Interviewer: What surface does this binder cover?

Designer: Mainly a helical face and the loop after it, on a TSCPD domain-containing protein from Desulfuromonadales. The binder is a nanobody, numbered sequentially. All structures and binding effects here are computed predictions, not measurements.

Interviewer: The target is: MTKSPRQRKLTGATYEISTGCGCVYVTCNDQDGQLFEVFAKLGKSGGCGSAIMEGLGRSISIGLRSGVDPADLVKTLQGIQCHRPPSCVDAVAKAVLEHVYSVEK

The starting nanobody is: QVQLQESGGGLVQPGGSLRLSCAASGSISDPFAMGWYRQAPGKQREPVAISFSSGTTNYAEPVKGRFTISRDNAQNKVYLQMNSLKPEDTAVYYCWLLGLYTFENSWGQGTQVTVSS

Predicted starting complex, target first:
């Protein structure tokens, strides 16, 4: 698989999701009517959690651009637990799932 | 297993209104989404209105401003208020539920809506 080229302008939505560690902001961008990239950000900046969320978003985006089915990503990420549920990873899965089923993209 | 039963369909004149109801029963804990799809003769089933567990509601462009989805979580019901109906809205309307952890679709039997003079 090779990574699809990115257009300079994309459209999408950002989802705010409450977690045990605060809000997570998940941006889902589309290209050609398909989910193309995901960015994930904690409301609190500068910590290791923020770096991990950025890494997760980048890894998901590479997968999507390489033809990975978003449904497979959701199945892998949803329900992952942490000490203060819902976890930030589960939040990303739910944002992706809502975006995939949204009719107002 | 979740069972969905629609009601409220019927024949109505253009410009009229109908309210569809859907009762969900069975093993329902936390659906990720509930909503309405429709299928006109000779066409593919298409989404109409979706209510997500986040509280977000979405509407297909042809029905935006005319249809309103609402939920009664205490009674496990979802409603579709359809106003300013047009002949193009004629279809079988299906209640739909997406399970939170199974990602499985559940469908009702459908209720006919006919908009005709």
């Amino acid at each position: 698989m090779t990574k699809s080229p990115r257009q300079r302008k994309l459209t999408g939505a950002t989802y705010e999701i409450s977690t045990g560690c605060g809000c997570v902001y998940v941006t889902c961008n589309d290209q050609d009517g398909q989910l193309f990239e995901v960015f994930a950000k904690l409301g609190k900046s500068g910590g290791c959690g923020s770096a991990i969320m950025e890494g997760l978003g980048r890894s998901i985006s590479i997968g999507l651009r390489s033809g990975v089915d978003p449904a497979d990503l959701v199945k892998t990420l949803q329900g992952i637990q942490c000490h203060r549920p819902p976890s930030c990873v589960d939040a990303v899965a739910k944002a992706v799932l809502e975006h995939v089923y949204s009719v107002e993209k | 297993q979740v069972q969905l039963q629609e009601s409220g369909g019927g024949l109505v004149q253009p410009g009229g209104s109908l309210r569809l109801s859907c009762a969900a029963s069975g093993s329902i804990s936390d659906p990720f989404a509930m909503g309405w799809y429709r299928q006109a003769p000779g066409k593919q089933r298409e989404p109409v209105a979706i209510s997500f567990s986040s509280g977000t509601t979405n509407y297909a462009e042809p029905v935006k401003g005319r249809f309103t989805i609402s939920r009664d979580n205490a009674q496990n019901k979802v409603y579709l208020q359809m106003n300013s109906l047009k002949p193009e809205d004629t279809a079988v309307y299906y209640c739909w539920l997406l399970g939170l952890y199974t990602f499985e679709n559940s469908w009702g039997q459908g209720t006919q809506v006919t908009v005709s003079s």

The first swap is F103->L in CDR3, where phenylalanine rests against target V74, K75, Q78 and L97. Would you expect a looser hold?

Designer: No, the predicted hold tightens, making this the baseline. Leucine keeps those contacts except Q78, so a smaller, branched side chain may fit this patch better.

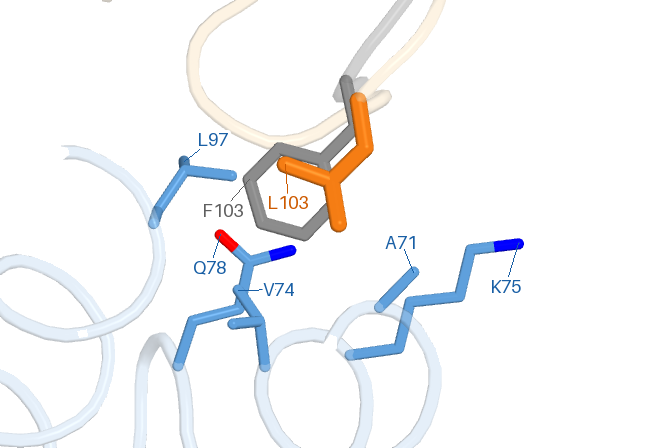
F103->L near target V74, K75 and L97, with the old side chain gray, the new orange and target residues blue. Only one of the repeated predictions is pictured each time, with dashes for its possible hydrogen bonds; only those that persist from model to model count as bonds in the text.

Interviewer: CDR2's S53 has no steady target contact. Does S53->D undermine the baseline?

Designer: Yes, badly: no reliable binding mode is predicted. The contacts don't explain why.

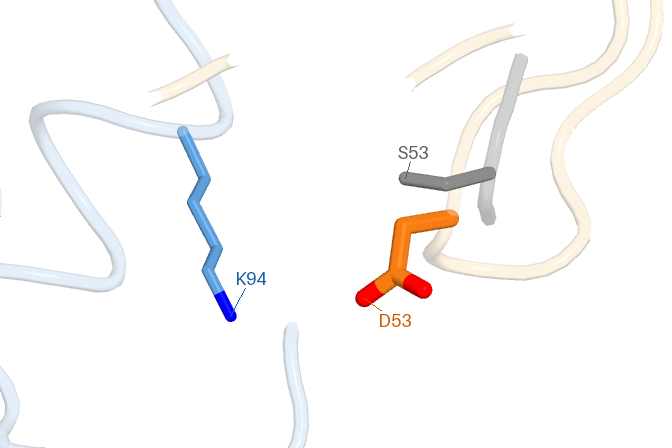
S53->D near target K94.

Interviewer: CDR1's F32 lies against target K94, L97 and E98. Tighter or looser after F32->Y?

Designer: Much looser, as predicted, with no dependable placement. The added hydroxyl may be hard to accommodate.

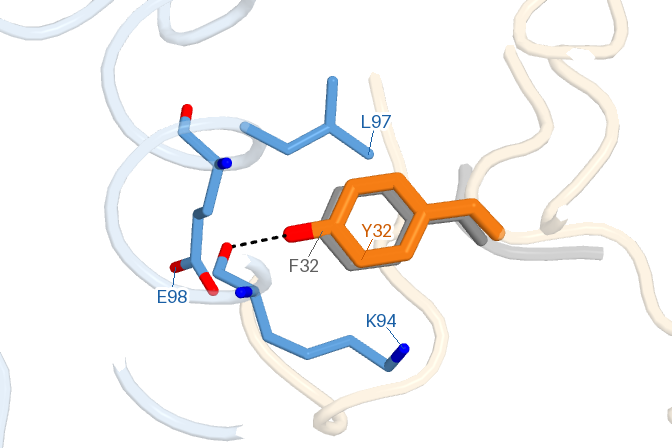
F32->Y with target K94, L97 and E98.

Interviewer: CDR3's L98 touches target L97 and Y101. Would L98->G weaken the hold?

Designer: Yes, sharply in the prediction, and the docking becomes uncertain. Glycine probably leaves a hydrophobic gap and a floppier loop.

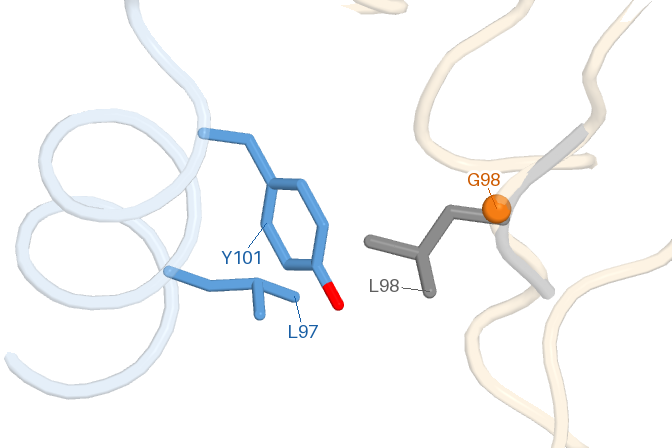
L98->G overlaid on the earlier pose, with target L97 and Y101.

Interviewer: CDR3's W96 also meets target Y101. Does W96->Y set the design back?

Designer: Yes, it is predicted to fare far worse, with no convincing pose. Tryptophan's broader ring may be needed to cover that tyrosine.

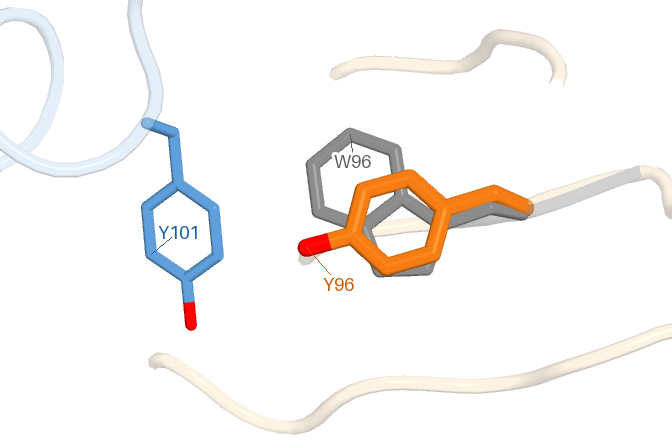
W96->Y overlaid on the earlier pose, with target Y101.

Interviewer: Back to F32, against target K94, L97 and E98. Tighter or looser with F32->L?

Designer: Far looser, by prediction, and no position is trustworthy. Hydrophobicity alone seems insufficient without the flat ring.

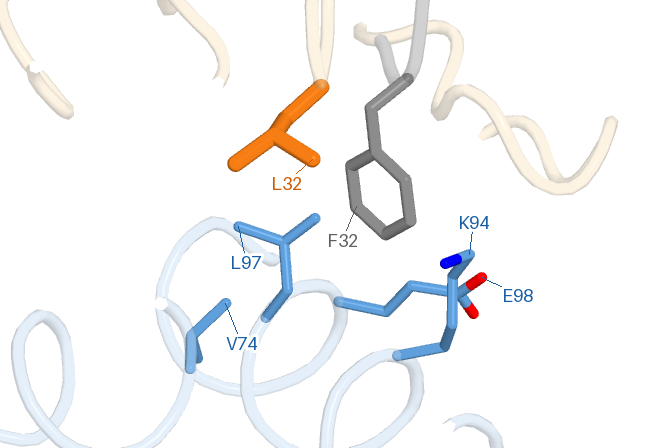
F32->L with target K94, L97 and E98.

Interviewer: Next is D30->S/L100->Y. CDR1's D30 makes no steady contact, and CDR3's L100 only grazes target Q78 and K94. Would the grip loosen?

Designer: No, the modelled grip tightens, and both swaps are kept. Y100 settles against target K94, S30 still makes no steady contact, and framework K64 gains a salt bridge to target E104. The ring may suit lysine's hydrocarbon stem, but this round cannot separate the swaps.

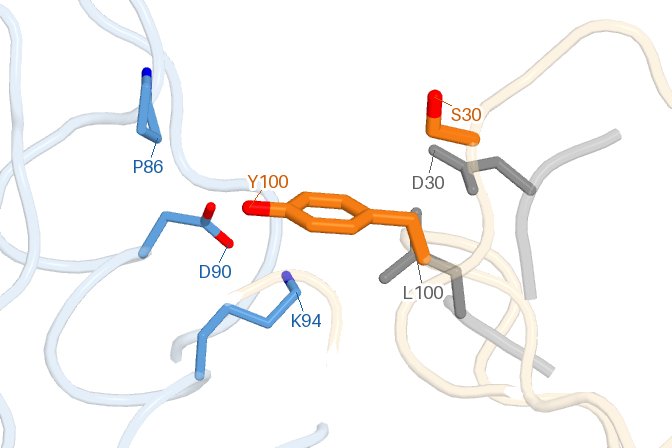
D30->S/L100->Y, with target P86, D90 and K94.

Interviewer: CDR2's N58 lies along target S102, V103 and E104, hydrogen bonding to S102 and the V103 backbone. Does N58->Y undermine the baseline?

Designer: Yes, severely in the prediction. The binder shifts, and Y58 meets target Y101 instead. Some contacts form elsewhere, but binder P47 loses target V103, and binder Y59 its backbone bond to target E104. The compact amide probably keeps that loop aligned.

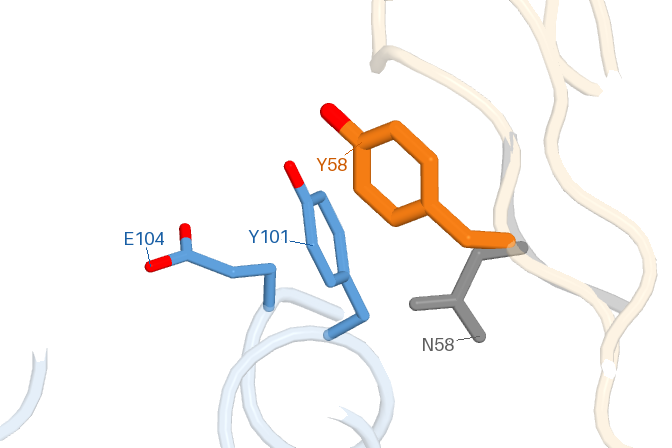
N58->Y with target Y101 and E104, the old binder overlaid on the new pose.

Interviewer: CDR2's T56 hydrogen bonds to target E98. Tighter or looser after T56->R?

Designer: Tighter, as computed, so it joins the baseline. Arginine lies against E98, forms a salt bridge with it and hydrogen bonds to the target's E16 backbone. Its reach and charge apparently outweigh losing binder K64's salt bridge.

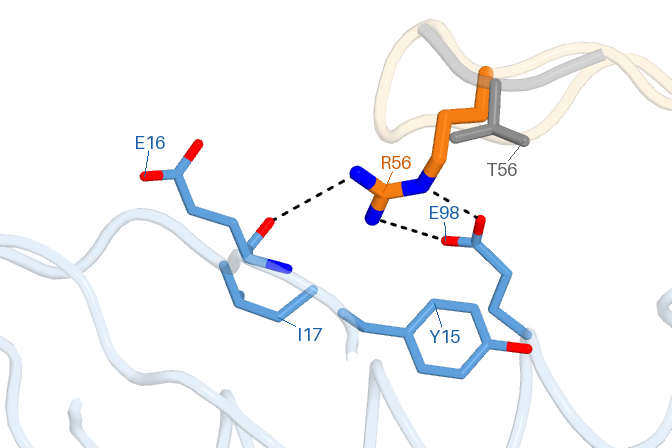
T56->R with target E16, I17 and E98.

Interviewer: CDR3's G99 has no steady contact. Would G99->D loosen the hold?

Designer: Yes, the predicted loss is large. Aspartate finds no steady partner, and although binder L103 reaches target A71, binder F32 loses its contacts. Glycine may permit a loop shape that supports F32.

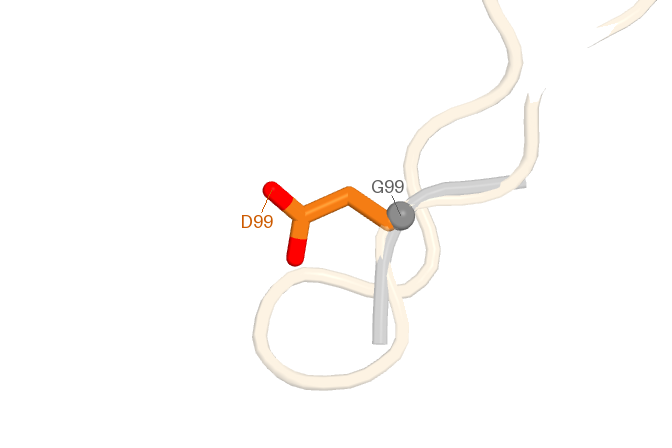
G99->D, with no target residue close enough to draw.

Interviewer: F32 still sits against target K94, L97 and E98. Does F32->Y undermine the current baseline?

Designer: Yes, predicted binding is worse, though less drastically than before. Tyrosine keeps those contacts and hydrogen bonds to the K94 and E98 backbone. Those bonds may not repay the cost of burying a hydroxyl.

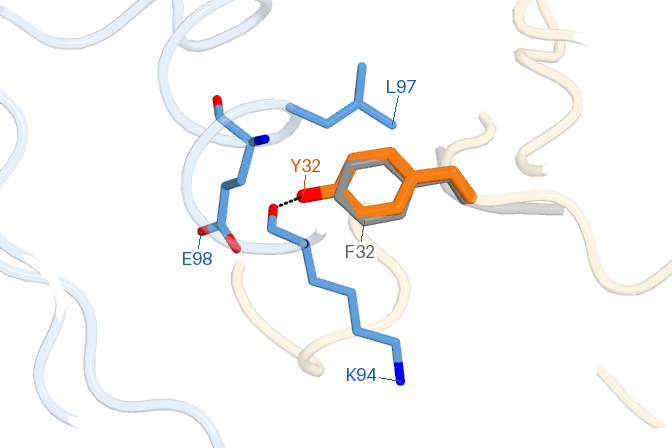
F32->Y beside target K94, L97 and E98.

Interviewer: CDR2's S54 hydrogen bonds to target E98. Tighter or looser with S54->T?

Designer: Tighter in the model, and it is carried forward. Threonine keeps the bond and nestles against target I17 and E98, while binder L103 reaches target A71. The extra methyl probably fills spare room.

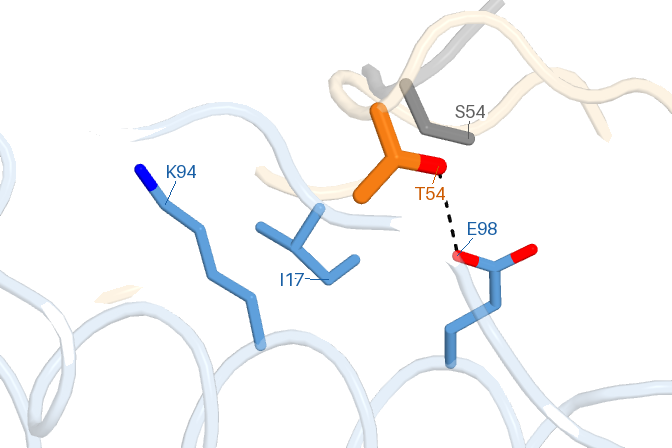
S54->T with target I17, K94 and E98.

Interviewer: Now F32->N/N58->I, replacing the ring against target K94, L97 and E98 and the amide bonded to target S102 and V103. Would the hold slacken?

Designer: Yes, greatly, with no credible complex predicted. Losing either the ring or the hydrogen bonds could be responsible.

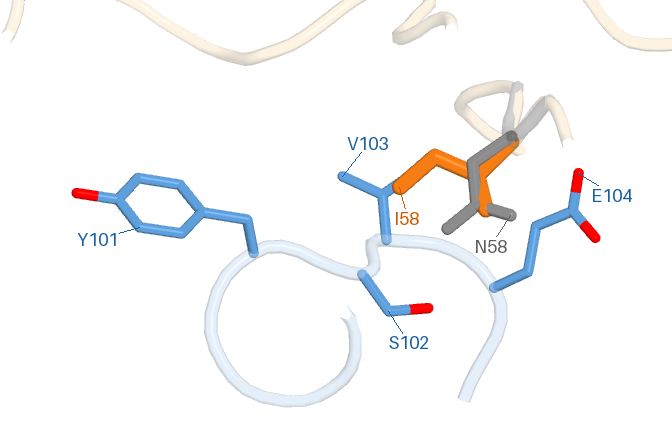
N58->I overlaid on the earlier pose, with target S102, V103 and E104.

Interviewer: Consider T54->Y/Y100->S. T54 touches target I17 and bonds to E98. In this baseline, Y100 lies against target Q78, D90, K94 and L97, bonding to D90's side chain and backbone and, through its own backbone, to Q78. Does the pair undermine that?

Designer: Yes, predicted binding falls steeply. Y54 keeps threonine's contacts and adds target K94, but S100 retains only the backbone bond, and binder N58 no longer rests on target V103. Losing the ring is a plausible cause, though neither swap is isolated.

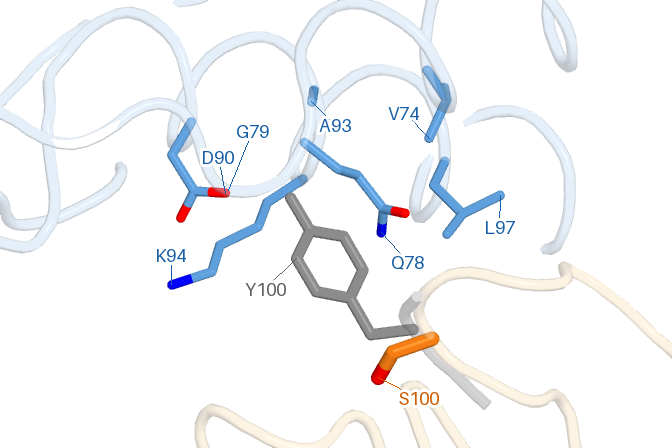
Y100->S with target Q78, D90, K94 and L97.

Interviewer: Tighter or looser after F32->R, replacing the ring against target K94, L97 and E98?

Designer: Much looser, as modelled. Arginine keeps L97 but turns to bond with target Q78 and form a salt bridge with D90. Binder T54 loses its packing, and Y100 its bond to D90's backbone. The new charge seems to disturb its neighbours.

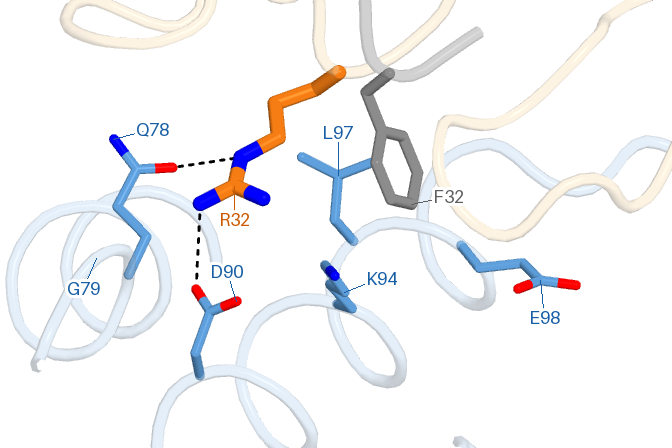
F32->R with target Q78, D90, K94 and L97.

Interviewer: R56 bonds to target E16 and E98, while Y100 spans target Q78, D90, K94 and L97. Would R56->T/Y100->Q loosen the hold?

Designer: Yes, by a wide predicted margin. T56 still bonds to E98, but the salt bridge and E16 bond disappear. Q100 only brushes target Q78 and K94, and binder T54 loses its packing. Both swaps may contribute.

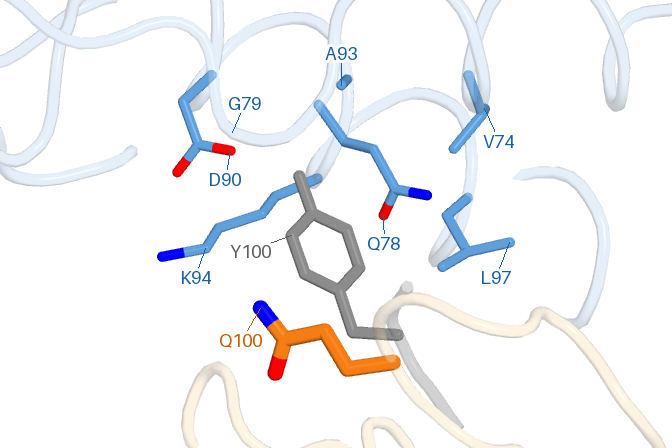
Y100->Q with target Q78, D90, K94 and L97.

Interviewer: Does Y100->Q alone, replacing the ring that bonds to target D90, undermine the baseline?

Designer: Yes, predicted binding is worse. Glutamine merely skims target Q78, K94 and L97, and the D90 bonds vanish, suggesting tyrosine's ring and hydroxyl matter. The drop is smaller than with R56->T included, which supports arginine's contribution too.

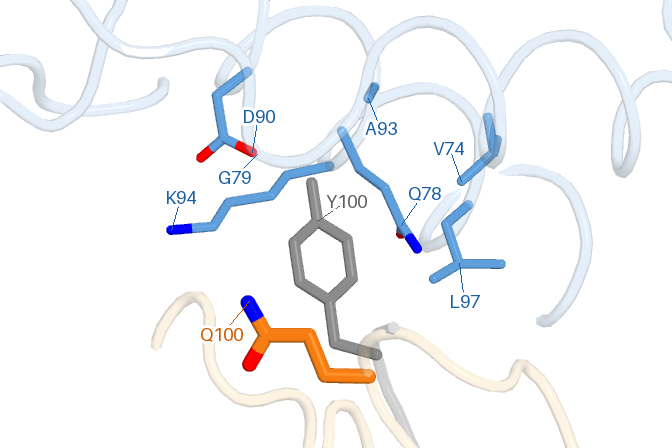
Y100->Q alone, with target Q78, D90, K94 and L97.

Interviewer: Which design is best overall?

Designer: The one carrying D30->S/S54->T/T56->R/L100->Y/F103->L. It is predicted to bind far better than the start, with a confidently modelled interface.

Its sequence is: QVQLQESGGGLVQPGGSLRLSCAASGSISSPFAMGWYRQAPGKQREPVAISFSTGRTNYAEPVKGRFTISRDNAQNKVYLQMNSLKPEDTAVYYCWLLGYYTLENSWGQGTQVTVSS

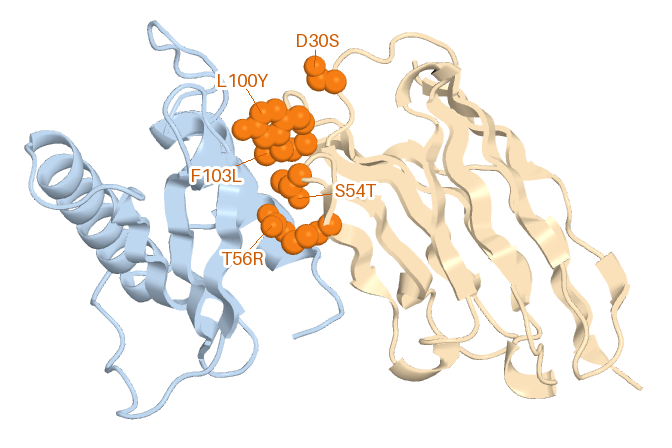
The final complex, with the target pale blue, the binder pale orange and changed side chains as orange spheres.

Interviewer: What does this target want from a binder?

Designer: The predictions favor a closely fitted hydrophobic centre. Binder F32 covers target K94, L97 and E98, binder W96 and L98 meet target Y101, and binder L103 suits the patch around target V74.

Around that centre, they favor well-placed polar groups: threonine at binder 54 and arginine at 56 for target E98, asparagine at 58 for the S102 to E104 loop, and tyrosine at 100 for target D90 and K94.

They disfavor replacing F32, shrinking W96 or L98, adding bulk at 58, and putting aspartate at 53 or 99, even though those last two positions make no steady contact. A new hydrogen bond or salt bridge appears to help only when the surrounding fit survives.